Minibinder variants against an Actinomycetes ABM domain-containing protein

The starting design is a 94-residue minibinder that lays two helices against an ABM domain-containing protein from Actinomycetes.

Target sequence: MAIQVTIDMNVKDGHFDDLRNWFIKNVPGTRDFEGNITVEIARNQDDPSRILFVEKWDSRQNFENYLAWRDKTGVIAELLEMLDGDITFRYHDFIGV

Starting design: NNSNSPAAKEKRRKEIKVVVNFIKTYVKVVDTEEMMKDAKKSLIGNLEKLIKAAGGDQRLIKAYEKMIEILKKYDKVDDIIKALDKMYAEFAAQ

Modelled complex:
Amino acid sequence: MAIQVTIDMNVKDGHFDDLRNWFIKNVPGTRDFEGNITVEIARNQDDPSRILFVEKWDSRQNFENYLAWRDKTGVIAELLEMLDGDITFRYHDFIGV
Amino acid sequence: NNSNSPAAKEKRRKEIKVVVNFIKTYVKVVDTEEMMKDAKKSLIGNLEKLIKAAGGDQRLIKAYEKMIEILKKYDKVDDIIKALDKMYAEFAAQ
């Protein structure tokens, strides 16, 4: 059953353009990864430091395999250099509406 | 020296916070001992890169080194999370 993953993160002051470039470079690899259905990335209108990923995956295991792959490649360190504050992962079942 | 200003301390707190939160989130999704072994190796590698990127900031470097120590010392997710929370609280109080 397909699932939704959301990731809410905070971009450091002055780092949005670098973060956006990191997404341009790396998110194609997310979309190509086994079990990824979609990735949508949006910026909070009321607090532009907040970035939200909304992702659909064939399963939670597919996402967890993807996260492990990203960790092994070392690109997570690059991402974390541009972030601060809170980062939150949430996992959802679709409720059929 | 500007490295001890309230603003510099808060900036370091936020930088360490996102790394602690990422590690906590990641270890919670690890289901097996084999996956935990792999996760630790990779997380330590990422922390080593963050140490290099810290530009000689000893307060950041020591925090990242403590996270590596925690990952090496503990095997259970709950123990890792408890140790990271304690480490962050001590770091944030400085």

On binder helix 1, Val18, Val19, Phe22, Thr25 and Tyr26 cover a hydrophobic target patch that includes Leu67, Ile76, Leu80, Ile87 and Phe89. Binder Glu15 and Lys17 form salt bridges with target Lys12 and Asp86, respectively. Helix 2 runs past target Asp71, Ala77 and Glu81. All structures and outcomes here are computed predictions, untested by experiment. Each trial mutates the parent sequence, meaning the best design up to that point.

Trial 1. E15K+V18Q scores far below the parent sequence, and no reliable complex is modelled. Binder Glu15 pairs with target Lys12, so a lysine here would bring like charges together. Binder Val18 nestles among target Leu80, Leu83 and Ile87, where a polar glutamine would probably be poorly satisfied. Either mutation could account for the loss.

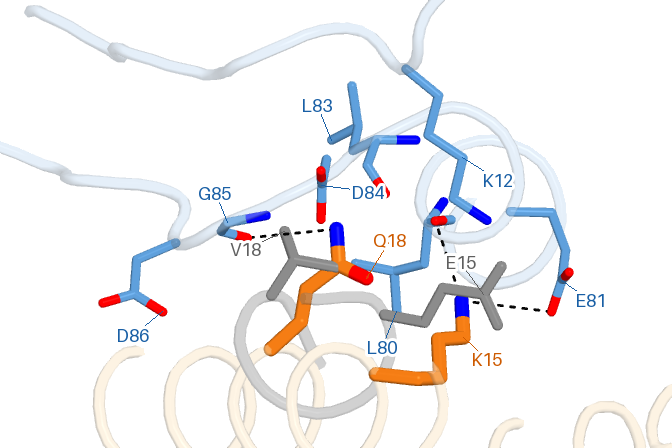
E15K+V18Q near target Lys12, Leu80 and Leu83, with old side chains in gray, new ones in orange and target residues in blue. These views use one predicted model apiece and draw its polar contacts as dashes; the text goes by what most predictions agree on, which may be fewer bonds.

Trial 2. V19M+T25L is predicted to be strongly deleterious, again leaving the binder's placement uncertain. In the parent sequence, Val19 rests against target Leu80 and Thr25 against target Phe89. Both replacements are longer and may crowd these surfaces, although their effects cannot be separated.

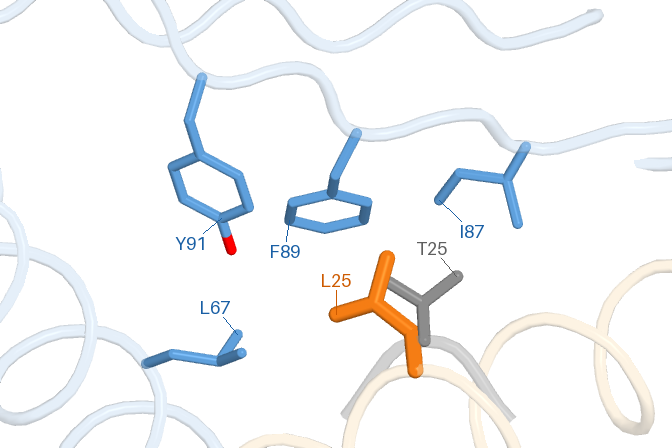
T25L beside target Ile87, Phe89 and Tyr91.

Trial 3. T25N+N46T is expected to enhance affinity, and both mutations are carried forward. Binder Asn25 keeps the contact with target Phe89 and adds hydrogen bonds to the backbone of Ile87 and Phe89, a natural role for an amide beside a strand. Binder Thr46 gives up the asparagine's bonds to the target backbone, but still hydrogen-bonds to Asp71 and now touches Ile76 as well as Ala77. The gain could come from either site.

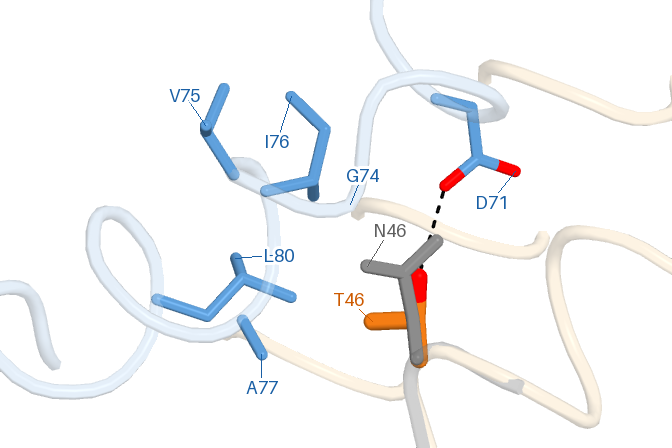
N46T among target Asp71, Ile76 and Ala77.

Trial 4. E15T+F22V scores below the parent sequence. Binder Thr15 cannot keep the salt bridge to target Lys12. Binder Val22 still reaches target Leu80 and Ile87, but loses the ring's contacts with Leu67, Ile76 and Phe89. The hydrogen bonds from binder Asn25 to the target strand also disappear. Lost charge pairing and thinner hydrophobic coverage are both plausible causes.

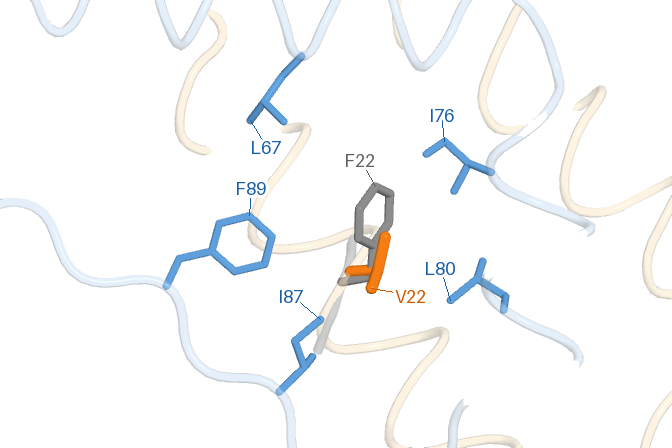
F22V facing target Leu67, Ile76, Leu80, Ile87 and Phe89.

Trial 5. S42N+L50V is predicted to be neutral and is not kept. Binder Asn42 touches target Lys72 in addition to Asp71, while the shorter Val50 retains target Ala77 but lets go of Leu80. Each change may be harmless, or a gain may offset a loss.

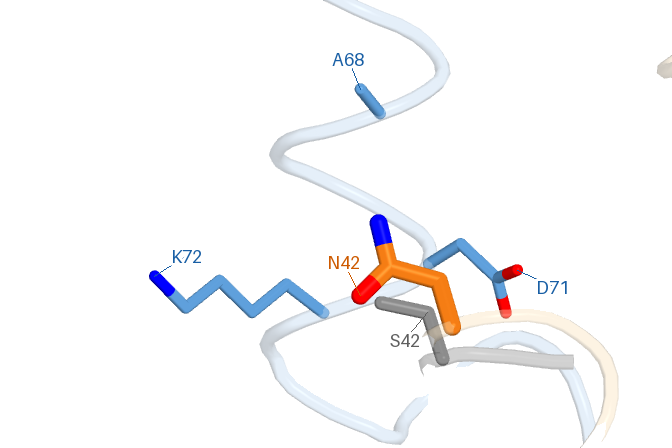
S42N next to target Ala68, Asp71 and Lys72.

Trial 6. F22Y+V29T scores above the parent sequence and replaces it. Binder Tyr22 hydrogen-bonds to target Asp71 and stays against Ile76 and Leu80, though it loses Leu67, Ile87 and Phe89. Binder Thr29 keeps the valine's contact with target Glu64 and drops that with Tyr91. A small polar side chain may suit this acidic neighbor, but this trial alone cannot assign the credit.

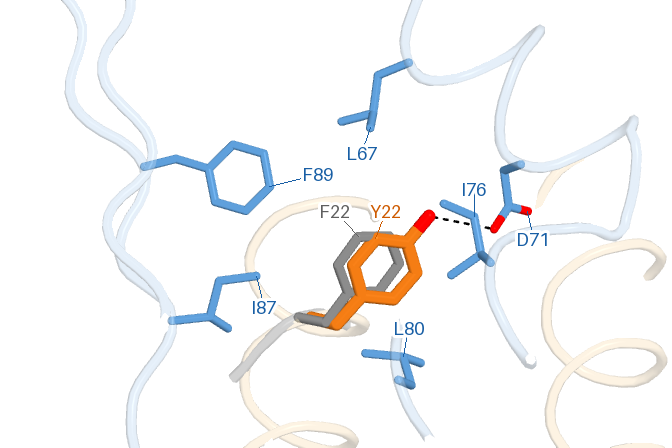
F22Y with target Asp71, Ile76 and Leu80.

Trial 7. T29F is expected to reduce affinity. Like threonine, binder Phe29 contacts only target Glu64, so the large ring apparently finds no hydrophobic partner. On helix 2, Thr46 also loses target Ile76, and Lys49 loses a hydrogen bond to the backbone of target Gly74.

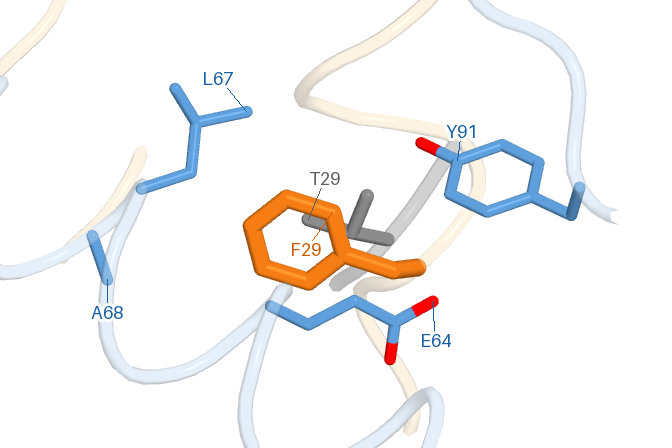
T29F near target Glu64, Leu67 and Tyr91.

Trial 8. Y22F scores about level with the parent sequence, so Tyr22 stays. Restoring phenylalanine trades the hydrogen bond to target Asp71 for renewed contact with Leu67 and Phe89. Either ring seems adequate, which points to V29T as the likelier source of the gain in trial 6.

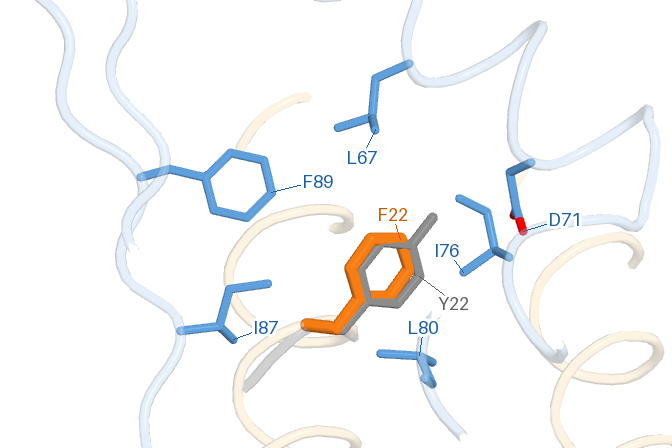
Y22F with target Leu67, Asp71 and Phe89.

Trial 9. For T46L, the predicted effect is deleterious. Binder Leu46 keeps target Ile76 and Ala77 and extends to Leu80, but binder Leu50 loses its own contact with Leu80. The larger side chain appears to compete with its neighbor, and it has no hydroxyl to offer the nearby target Asp71.

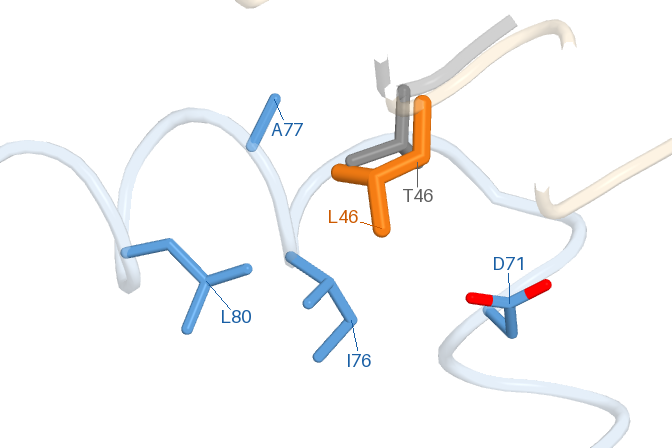
T46L beside target Ile76, Ala77 and Leu80.

Trial 10. M35K is predicted to be beneficial and joins the parent sequence. Binder Met35 has no consistent target contact, and Lys35 only grazes target Gln61, so direct contacts explain little. Elsewhere, binder Asp31 no longer sits close to the like-charged target Glu64, and binder Ser42 gains a hydrogen bond to the backbone of target Lys72. The added positive charge may improve the electrostatic balance near this acidic stretch.

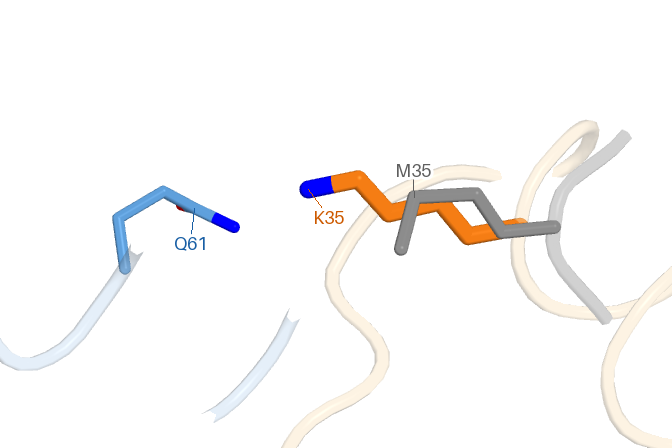
M35K and target Gln61.

Trial 11. With L43V+L50F, the design scores below the parent sequence. Binder Leu43 makes a backbone hydrogen bond to target Asp71, whereas Val43 hardly reaches it. Binder Phe50 adds target Glu81 to the existing Ala77 and Leu80 contacts, but binder Ser42 and Thr46 lose hydrogen bonds to target Lys72 and Asp71, respectively. Either mutation may be unsettling helix 2.

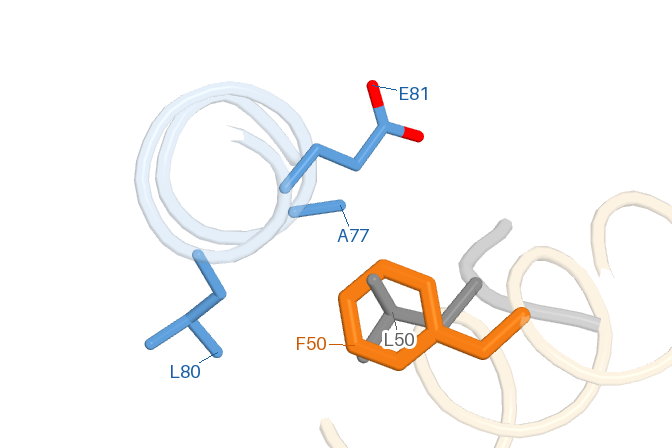
L50F against target Ala77, Leu80 and Glu81.

Trial 12. K17N is expected to leave affinity essentially unchanged and is not adopted. The salt bridge to target Asp86 gives way to hydrogen bonds with Asp86 and the Gly85 backbone. One kind of polar contact seems to substitute for another at this target loop.

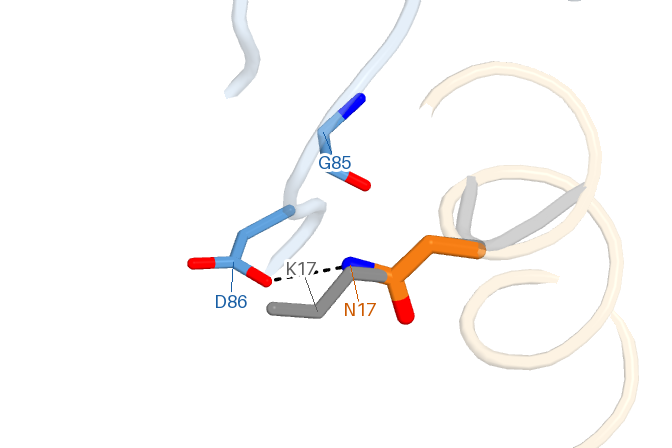
K17N alongside target Gly85 and Asp86.

Trial 13. A53L is predicted to be neutral, and Ala53 remains. Leucine touches target Ala77 as well as Glu81, and binder Leu50 also picks up Glu81. Extra nonpolar contact around this charged residue appears to be worth little.

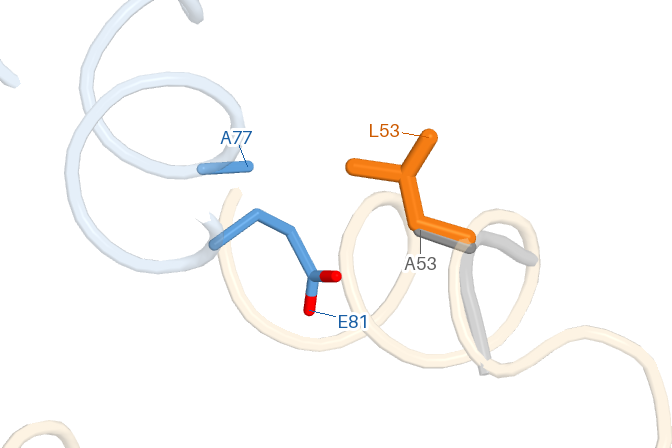
A53L near target Ala77 and Glu81.

Trial 14. K17L+A53Y scores roughly the same as the parent sequence, which is retained. Binder Leu17 stays against target Gly85 but forfeits the Asp86 salt bridge, while Tyr53 touches target Ala77 and Glu81 much as leucine does. Unless the mutations cancel, the salt bridge is dispensable and position 53 accepts a wide range of sizes.

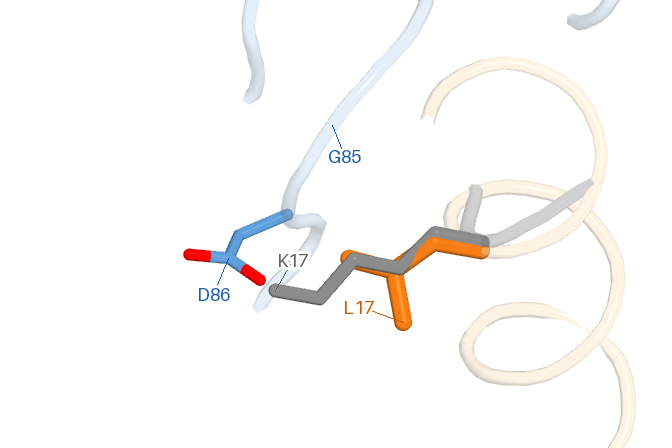
K17L alongside target Gly85 and Asp86.

Trial 15. S42D is expected to reduce affinity sharply, and yields no dependable model of the complex. In the parent sequence, Ser42 hydrogen-bonds to target Asp71 and the backbone of Lys72. Aspartate would replace that hydroxyl donor with a negative charge beside Asp71, making repulsion a likely cause.

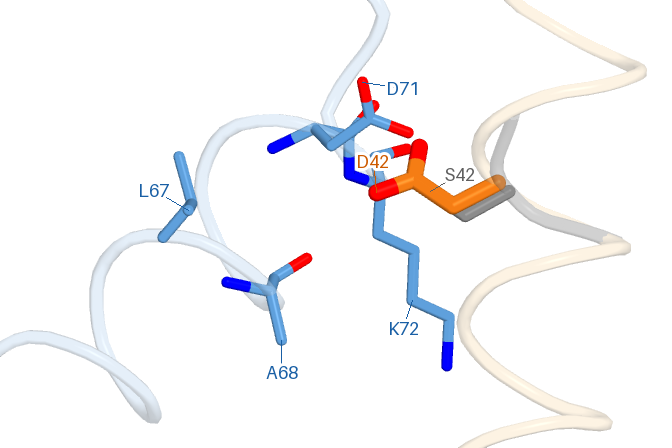
S42D laid onto the parent's pose, with target Ala68, Asp71 and Lys72.

Trial 16. S42R scores far below the parent sequence. Binder Arg42 lies against target Ala68, Asp71 and Lys72 without the serine's hydrogen bonds, and binder Val19 loses target Leu80. An opposite charge is evidently not enough. Since asparagine is tolerated alongside L50V in trial 5, the site probably prefers a compact, uncharged polar residue.

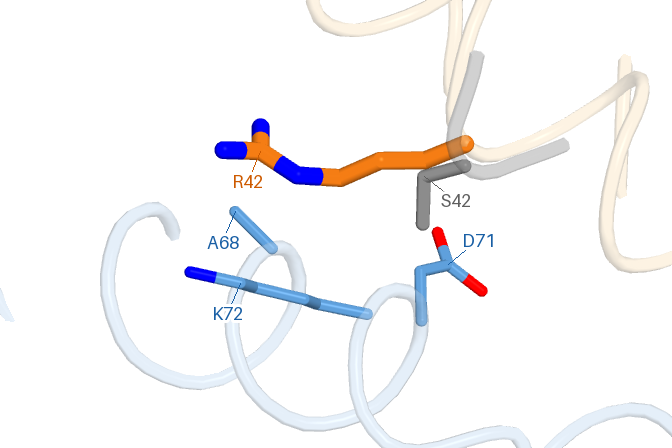
S42R next to target Ala68, Asp71 and Lys72.

The best design overall is that of trial 10, which carries F22Y+T25N+V29T+M35K+N46T. It scores far above the starting design, and its interface is modelled with confidence.

Final design: NNSNSPAAKEKRRKEIKVVVNYIKNYVKTVDTEEKMKDAKKSLIGTLEKLIKAAGGDQRLIKAYEKMIEILKKYDKVDDIIKALDKMYAEFAAQ

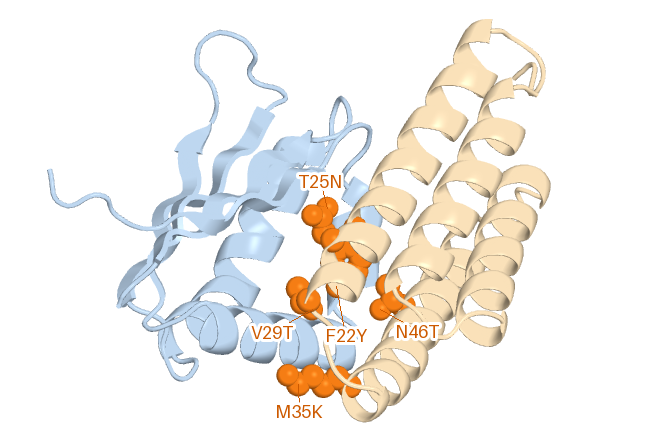
The whole final complex, with the target in pale blue, the binder in pale orange and side chains that differ from the start as orange spheres.

The predictions favor a binder that covers the target's hydrophobic patch around Leu80 and offers uncharged hydrogen-bond donors to target Asp71. On helix 1, this means phenylalanine or tyrosine at position 22 and a small polar residue such as threonine at 29. Glu15, Val18, Val19 and Asn25 are worth keeping, although the evidence comes from paired mutations, and Asn25 touches target Phe89 without its earlier hydrogen bonds in the final model. On helix 2, the favored residues are serine at 42, threonine at 46 and lysine at 35. Binder positions 17 and 53 appear permissive.

The predictions argue most clearly against aspartate or arginine at 42, and also against bulky hydrophobic residues at 29 or 46. Paired mutations further caution against a positive charge at 15 with a polar residue at 18, longer hydrophobic side chains at 19 and 25, and valine at 43 with phenylalanine at 50.